The target is a bacterial DUF3768 domain-containing protein.

Target sequence: MLSAEQHPTSGAASANVETQRTLRIRELNDAFRRKLPRTSKGYRLNLTAGVASLGATLVAQLLLSVRSFVHFSPDNDPHGEHDFGAIDQDGTKVFWKIDCYDQWIQFGSPDPTDPSVTTRVMTIMLASEY

Starting minibinder sequence: DDAIDIYIYPVIKTEEEMIAYLARLAAAEPDPLRREFYLRLLELIEAGKLRYVPGERGGMPRLEPTEAISAEELAEFRRRFAGAAR

The two are predicted to dock like this:
């Protein structure tokens, strides 16, 4: 029997595929976040009315805080996708969240690892609006 | 290419709010295909063929197909509105 006919068919192969998928999603989410405040086709930034009403200076500071955010933990990032964070800016607590949608931003993306069929939407919302 | 594309999101927490939002989008939409898209979504929600799924941790809500929409109807919907995304 040739050993080349034996391929990994174990749960380790399935876990590796899932890990690579998660890392691709994380990479795409991080790329979006790290380019703030710049966006491009396939990316959309939503501010709630409450966040917009904080004024241009604080909004600019929040965008920079989101851009540099690194405080992911198993408690707030259990899937490792880097798609959520909470920021406390001078007593104002906000959430940021990236959601992956289709090209019309109404349904979930058919494949979050494929930018050609995905629009990533970041929403920044006051904790009090949640 | 590097333009900021910022939108003001009205916080939507219920299906009734989603319906009102989609109706407002349809009423304001100048492109006939995009307007038809929003109206079709409203019809599908009212028929029980799409359901509202709330956002989590500050995220946006979405719509999801139910068992009441056939794979053929969903595929036709996607084909008809593919051009609206270009």
């Amino acid at each position: 029997m040739l050993s080349a006919e034996q391929h990994p068919t174990s749960g380790a192969a399935s876990a590796n595929v899932e890990t690579q998928r998660t890392l691709r999603i994380r990479e795409l989410n991080d790329a979006f976040r790290r380019k703030l405040p710049r966006t491009s086709k396939g990316y959309r930034l939503n501010l709630t009315a409450g966040v917009a009403s904080l004024g241009a200076t604080l909004v600019a500071q929040l965008l920079l805080s989101v851009r540099s955010f690194v405080h992911f933990s198993p408690d707030n990032d259990p899937h490792g996708e880097h798609d959520f964070g909470a920021i406390d800016q001078d007593g104002t607590k906000v959430f940021w969240k990236i959601d992956c949608y289709d090209q019309w931003i109404q349904f979930g993306s058919p494949d979050p690892t494929d930018p050609s069929v995905t629009t990533r939407v970041m929403t920044i919302m006051l904790a009090s609006e949640y | 290419d590097d333009a900021i594309d910022i939108y003001i999101y009205p916080v939507i927490k219920t299906e009734e709010e989603m319906i009102a939002y989609l109706a407002r989008l349809a009423a304001a939409e100048p492109d006939p295909l995009r307007r038809e898209f929003y109206l079709r979504l409203l019809e599908l929600i009212e028929a029980g063929k799409l359901r509202y799924v709330p956002g989590e941790r500050g995220g946006m809500p979405r719509l999801e197909p139910t068992e009441a929409i056939s794979a053929e109807e969903l595929a036709e919907f996607r084909r008809r509105f593919a051009g609206a995304a270009r």

Every structure here, and every gain, loss or tie, is computed rather than measured.

## Design 1: Tyr7, Tyr21, Ala84

Q: What happens to the binder with tryptophan in place of Tyr7, leucine in place of Tyr21 and arginine in place of Ala84? Tyr7, in the first strand, rests on target Arg44 and forms backbone hydrogen bonds with target Leu45 and Leu47. Tyr21 has no lasting target contact, and Ala84 grazes target Trp104.

A: It scores far below the starting design, which remains the incumbent. No reliable binding pose emerges. The larger ring might disturb the strand pairing, but any of the mutations could be responsible.

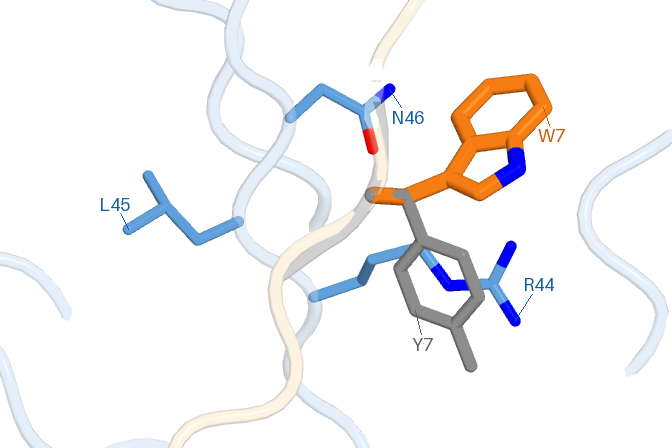
Tryptophan in place of Tyr7 near target Arg44, Leu45 and Asn46, with the old side chain gray, the new one orange and target residues blue. Throughout, dashed lines are the polar contacts of just the one model drawn; some don't hold up in repeat predictions, and the text doesn't count them.

## Design 2: Asp2, Phe81

Q: What about glutamate in place of Asp2 and valine in place of Phe81? Asp2 brushes target Arg38 and Thr39, while Phe81, in the third helix, hydrogen-bonds through its backbone to target Trp104.

A: The pair scores below the incumbent. Val81 touches that tryptophan without the hydrogen bond, and binder Leu41 loses target Phe107. Glu2 stays peripheral, making the valine the likelier cause.

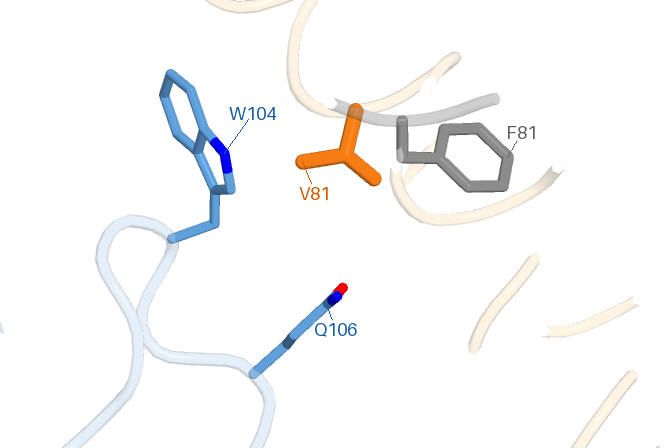
Valine in place of Phe81, with target Trp104 and Gln106.

## Design 3: Tyr7, Arg62

Q: How does the binder fare with phenylalanine in place of Tyr7 and proline in place of Arg62? Tyr7 lies against target Arg44, and Arg62, in the third strand, against target Tyr101.

A: It scores about level, so the incumbent stays. Phe7 preserves the packing and strand pairing, suggesting the hydroxyl is dispensable. Pro62 additionally reaches target Phe107 and Gly108, while contacts elsewhere come and go.

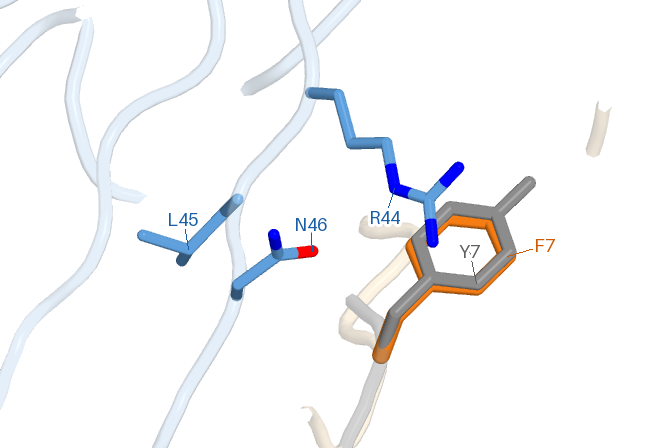
Phenylalanine in place of Tyr7, beside target Arg44, Leu45 and Asn46.

## Design 4: Tyr7, Ile8, Gly58

Q: What comes of aspartate in place of Tyr7, phenylalanine in place of Ile8 and aspartate in place of Gly58? Tyr7 covers target Arg44, Ile8 meets target Ala49, and Gly58 skims target Lys97, Thr123, Met125 and Tyr130.

A: This scores far below the incumbent, with no dependable pose. Aspartate is a poor strand former, and added bulk at 8 or 58 could crowd the interface, though these effects cannot be separated.

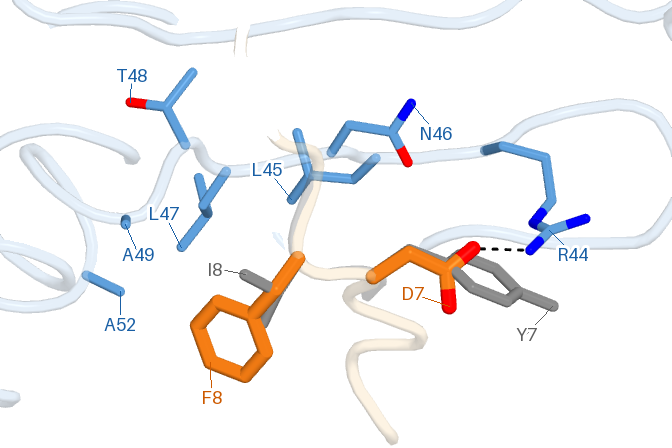
Aspartate in place of Tyr7 and phenylalanine in place of Ile8, along target Arg44 to Ala49.

## Design 5: Asp2, Ile4, Asp5

Q: What do alanine in place of Asp2, leucine in place of Ile4 and serine in place of Asp5 do? In this opening loop, Asp2 grazes the target, Ile4 touches target Pro37, and Asp5 pairs backbones with target Leu45.

A: The result is roughly a tie and is not kept. Leu4 adds packing against target Leu45 while Ser5 loses the backbone bond, possibly an even trade.

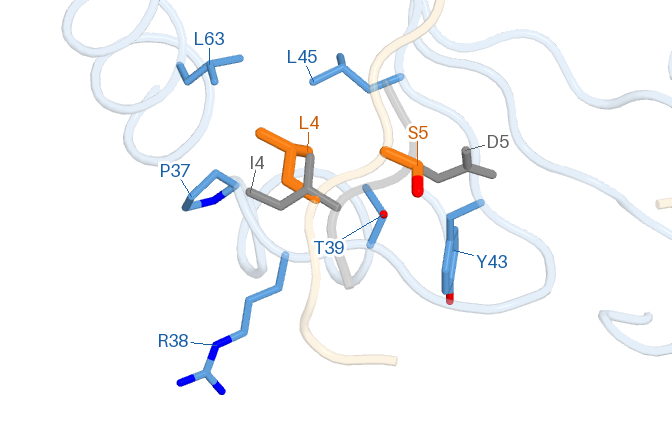
Leucine in place of Ile4 and serine in place of Asp5, near target Pro37, Thr39 and Leu45.

## Design 6: Tyr7, Val11, Arg62

Q: What changes with histidine in place of Tyr7, isoleucine in place of Val11 and serine in place of Arg62? Tyr7 and Arg62 contact target Arg44 and Tyr101 respectively. Val11, just past the first strand, nestles among target Thr48, Met125 and Glu129.

A: Very little: it scores on a par with the incumbent, which stays. Each replacement keeps its predecessor's contacts, which probably explains the tolerance.

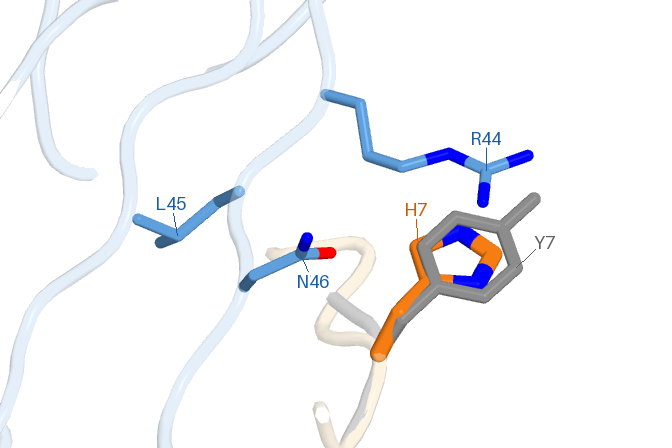
Histidine in place of Tyr7, with target Arg44, Leu45 and Asn46.

## Design 7: Lys13, Arg34, Leu63

Q: How about leucine in place of Lys13, glutamate in place of Arg34 and threonine in place of Leu63? Lys13 hydrogen-bonds to the backbone of target Glu129 and Tyr130, Arg34 brushes target Trp104, and Leu63 pairs backbones with target Gln106.

A: The design scores far below the incumbent and cannot be placed confidently. Leucine cannot make lysine's side-chain bonds, and threonine makes the third strand more polar, but the cause is unresolved.

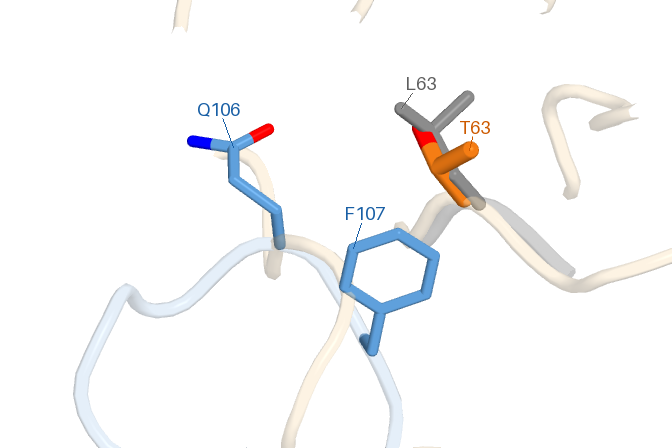
Threonine in place of Leu63, overlaid on the incumbent's pose beside target Gln106 and Phe107.

## Design 8: Ile4, Val11

Q: What follows from asparagine in place of Ile4 and isoleucine in place of Val11? Ile4 leans on target Pro37, and Val11 on target Thr48, Met125 and Glu129.

A: This scores above the incumbent and replaces it, carrying both mutations forward. Asn4 hydrogen-bonds to the backbone of target Thr39, while Ile11 keeps valine's partners. Binder Arg57 gains a salt bridge to target Asp83 and loses a bond to target Tyr130. Since Ile11 was part of a tie in design 6, the asparagine's amide is the likelier contributor, though it is not tested alone.

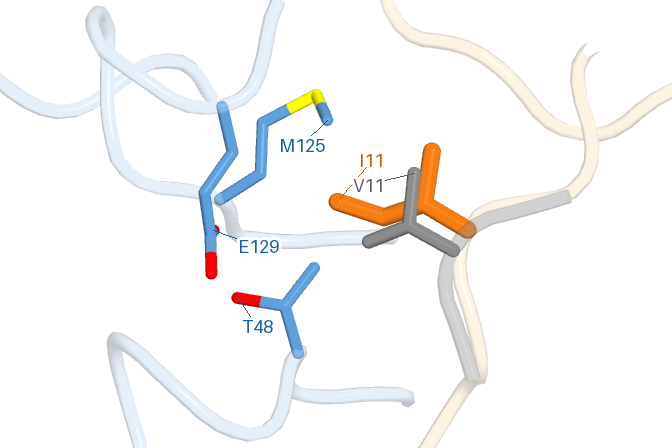
Isoleucine in place of Val11, among target Thr48, Met125 and Glu129.

## Design 9: Tyr9, Arg57

Q: What happens with leucine in place of Tyr9 and alanine in place of Arg57? Tyr9 lies on target Asn46 and Thr123 and pairs backbones with target Leu47. Besides its salt bridge, loop residue Arg57 bonds to the backbone of target Asn76 and touches target Phe84.

A: It scores far below the incumbent, and no trustworthy pose remains. Shrinking both well-connected side chains plausibly removes too much support.

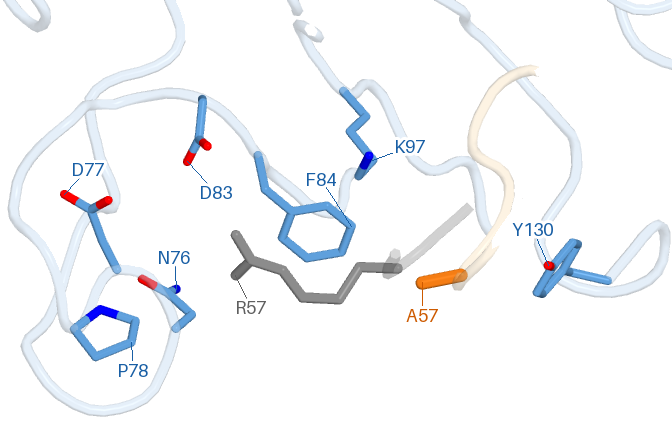
Alanine in place of Arg57, near target Asn76, Asp83 and Phe84.

## Design 10: Arg57, Leu63

Q: And glutamate in place of Arg57, with isoleucine in place of Leu63? Arg57 pairs its charge with target Asp83, while Leu63 contacts target Gln106 and Phe107.

A: The combination scores below the incumbent. Ile63 keeps its contacts, but Glu57 puts a negative charge beside target Asp83, so repulsion is a reasonable explanation. Binder Ile11 and Lys13 also lose some contact.

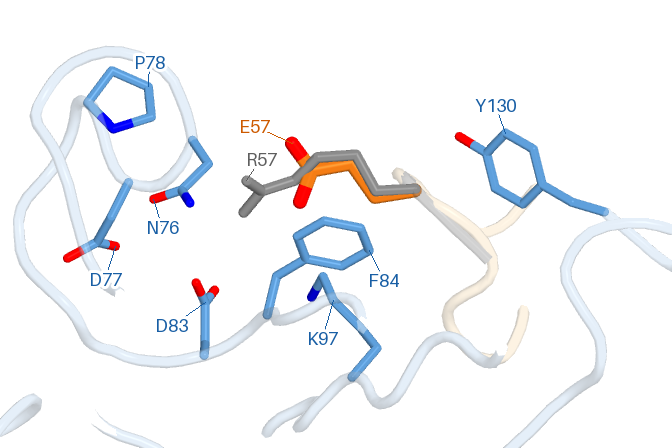
Glutamate in place of Arg57, near target Asp83, Phe84 and Tyr130.

## Design 11: Tyr38, Arg57, Phe77

Q: What about arginine in place of Tyr38, methionine in place of Arg57 and leucine in place of Phe77? Tyr38 grazes target Gln106, Arg57 engages target Asn76, Asp83 and Phe84, and Phe77 meets target Phe107.

A: It scores about even, leaving the incumbent in place. Arg38 and Leu77 make only faint contact. Met57 retains just the packing against target Phe84, suggesting a long neutral chain can do without the salt bridge.

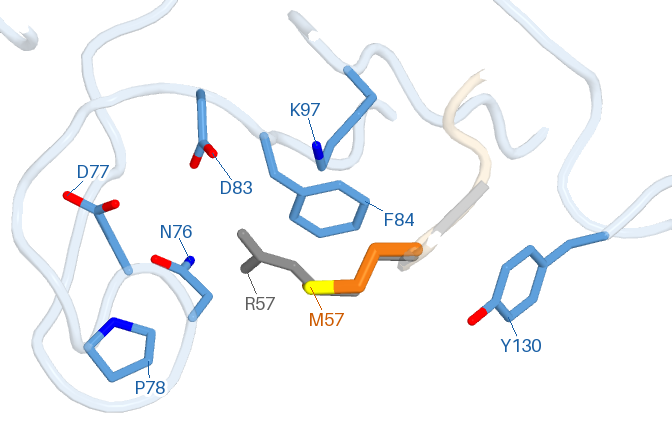
Methionine in place of Arg57, near target Asn76, Asp83 and Phe84.

## Design 12: Asn4, Arg62, Ala85

Q: How do isoleucine in place of Asn4, isoleucine in place of Arg62 and asparagine in place of Ala85 fare? Asn4 bonds to target Thr39, Arg62 now only skims the area around target Tyr101, and Ala85, in the tail, touches target Gln103 and Trp104.

A: Together they score far below the incumbent. Ile4 trades its bond for contact with target Pro37, Ile62 meets target Tyr101, and Asn85 bonds to target Arg44, Trp104 and Ile105. The second helix, however, loses packing on target Trp104, Gln106 and Phe107. The losses may outweigh the new bonds.

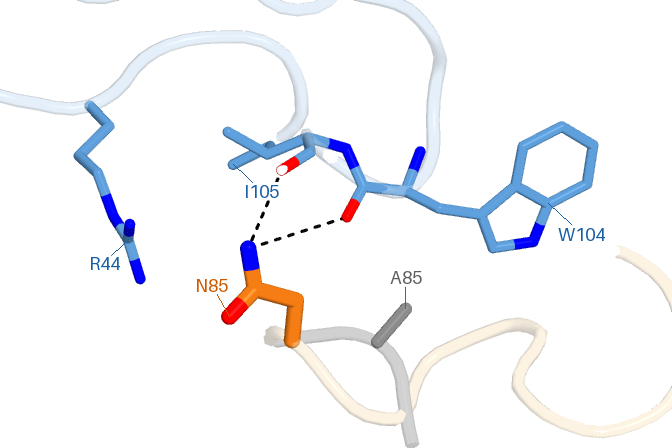
Asparagine in place of Ala85 near target Arg44, Trp104 and Ile105, with the old binder overlaid on the new pose.

## Design 13: Tyr7, Ile11

Q: What results from phenylalanine in place of Tyr7 and proline in place of Ile11? Tyr7 rests on target Arg44, and Ile11 on target Thr48, Met125 and Glu129.

A: This pair scores far below the incumbent. Phe7 keeps its contacts, as in the tie of design 3, whereas Pro11 holds none steadily. That points to proline, whose rigid ring probably cannot fill the site as valine and isoleucine do.

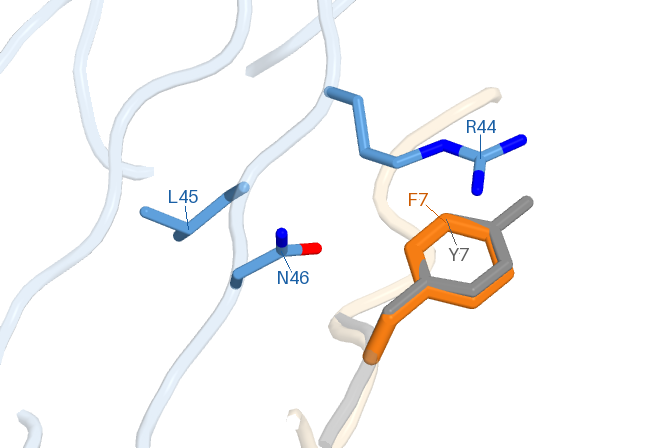
Phenylalanine in place of Tyr7, against target Arg44, Leu45 and Asn46.

## Design 14: Asn4, Phe81, Ala85

Q: What of histidine in place of Asn4, valine in place of Phe81 and leucine in place of Ala85? Asn4 bonds to target Thr39, Phe81 bonds to target Trp104, and Ala85 contacts target Gln103 and Trp104.

A: The design scores far below the incumbent. His4 bonds to target Pro37 instead, Val81 and Leu85 simply lie against the tryptophan, and binder Ile11 loses target Met125. Val81 also featured in design 2's decline, but several losses may add up here.

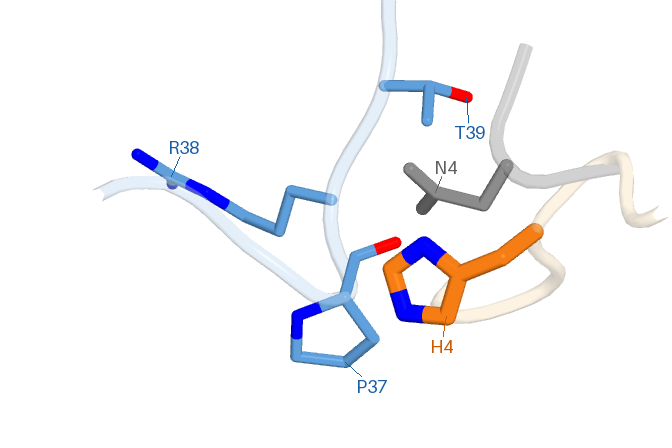
Histidine in place of Asn4, beside target Pro37, Arg38 and Thr39.

## Design 15: Tyr9, Arg62

Q: How does the binder respond to asparagine in place of Tyr9 and leucine in place of Arg62? Tyr9 spans target Asn46 and Thr123, while Arg62 makes only glancing contacts.

A: It scores far below the incumbent, without a credible pose. Both designs that remove Tyr9 end this way, suggesting its ring matters, although each carries another mutation.

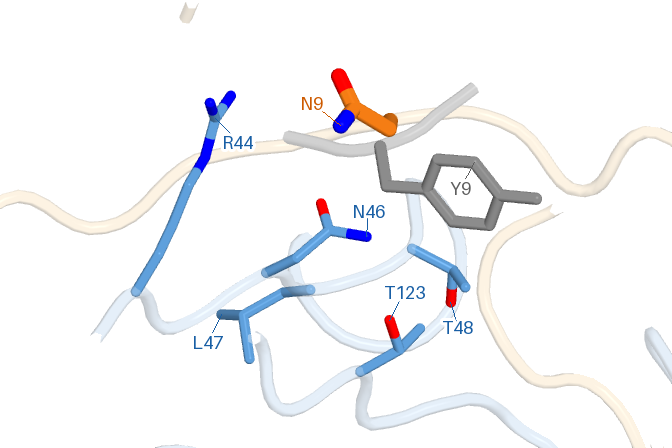
Asparagine in place of Tyr9, near target Asn46, Leu47 and Thr123.

## Design 16: Leu22, Leu74, Arg78

Q: What happens with lysine in place of Leu22, methionine in place of Leu74 and lysine in place of Arg78? Leu22, in the first helix, brushes target Gln106. In the third, Leu74 has no stable contact and Arg78 grazes target Trp104.

A: The trio scores above the incumbent and takes over. Lys22 hydrogen-bonds to target Gln106, Met74 reaches target Phe107, and Lys78 lies against target Trp104. Long, flexible side chains seem to close gaps around this aromatic loop, though none can be credited individually.

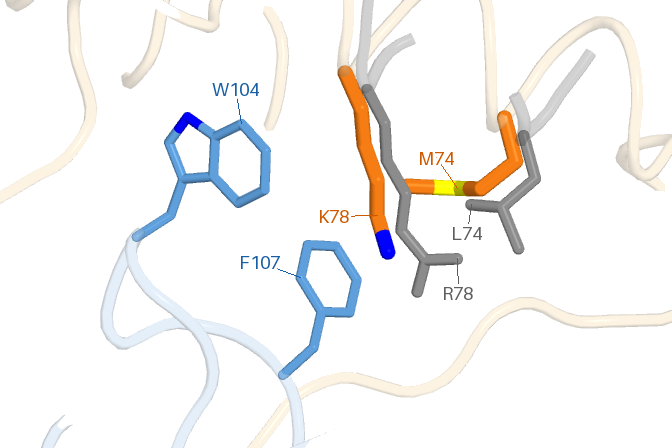
Lysine in place of Arg78 and methionine in place of Leu74, with target Trp104 and Phe107.

## Design 17: Met74, Arg86

Q: What about valine in place of Met74 and glutamate in place of Arg86? Met74 touches target Phe107, and the terminal Arg86 pairs backbones with target Gln103.

A: It scores much the same, and the incumbent stays. Val74 loses contact, while Glu86 keeps the backbone bond and adds packing on target Trp104 and Ile105. That, plus a salt bridge from binder Lys78 to target Asp102, may compensate.

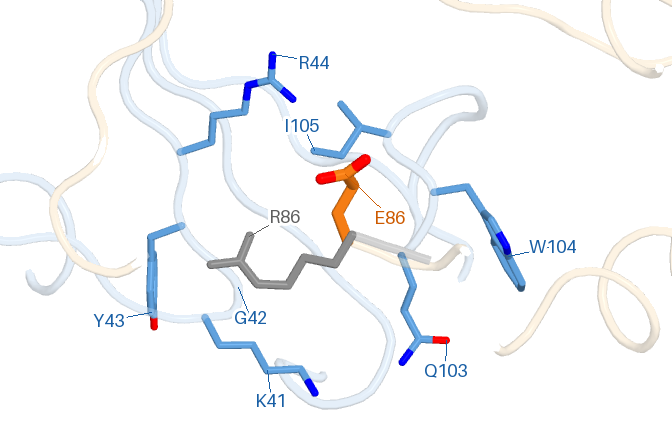
Glutamate in place of Arg86, near target Gln103, Trp104 and Ile105.

## Design 18: Met18, Ala71

Q: What do histidine in place of Met18 and proline in place of Ala71 do? Both positions are helical, with no steady hold on the target.

A: They score level with the incumbent and are not kept. Neither new residue engages the target, which fits the tie, although binder Met60 and Pro61 lose backbone bonds to target Asp99 and Tyr101 respectively.

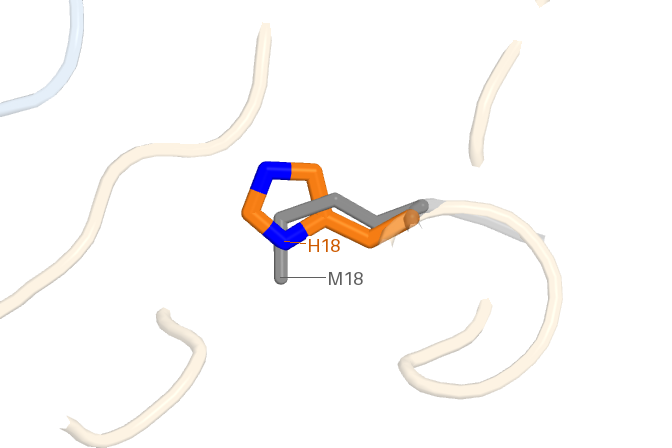
Histidine in place of Met18, with no target residue close enough to draw.

## Design 19: Phe37, Ala82, Arg86

Q: What comes of isoleucine in place of Phe37, isoleucine in place of Ala82 and lysine in place of Arg86? Phe37, in the second helix, presses on target Trp104 and Gln106, Ala82 skims that tryptophan, and Arg86 bonds to target Gln103.

A: This scores below the incumbent. Ile82 gains packing on target Trp104, but Ile37 and Lys86 disengage, and binder Phe81 loses its hydrogen bond. A looser fit around this target loop is the likely reason.

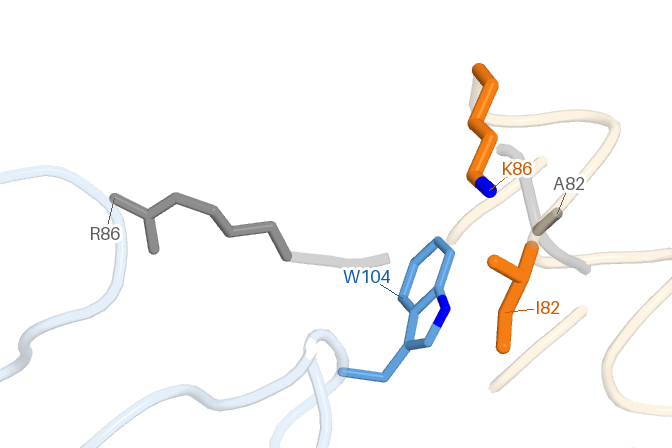
Lysine in place of Arg86 and isoleucine in place of Ala82 near target Trp104, with the old binder overlaid on the new pose.

## What the target wants

Design 16 is the overall best, carrying Asn4, Ile11, Lys22, Met74 and Lys78. It scores far above the start, and its interface is confidently predicted.

Final sequence: DDANDIYIYPIIKTEEEMIAYKARLAAAEPDPLRREFYLRLLELIEAGKLRYVPGERGGMPRLEPTEAISAEEMAEFKRRFAGAAR

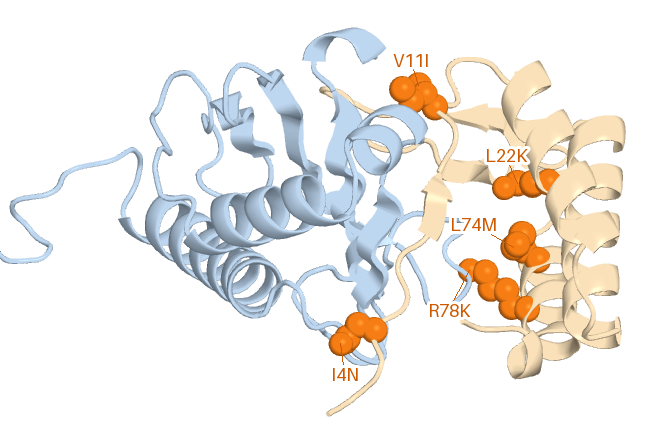
The final complex, with the target pale blue, the binder pale orange and side chains that differ from the start as orange spheres.

The predictions favor a binder strand paired with target Leu45 and Leu47, with tyrosine at binder position 9 and a single ring (tyrosine, phenylalanine or histidine) at 7. Flanking it, they favor asparagine at 4 to bond with target Thr39, and valine or isoleucine at 11. Position 57 suits a long chain, arginine or methionine, against target Phe84.

Around target Trp104, Gln106 and Phe107, they favor nonpolar packing from binder Phe37, Leu41, Leu50 and Leu63, the combined reach of Lys22, Met74 and Lys78, and keeping Phe81 and a small Ala85.

They disfavor proline at binder position 11, a negative charge facing target Asp83, valine at 81 and the loss of Tyr9. Because every design combines mutations, each of these preferences remains an inference.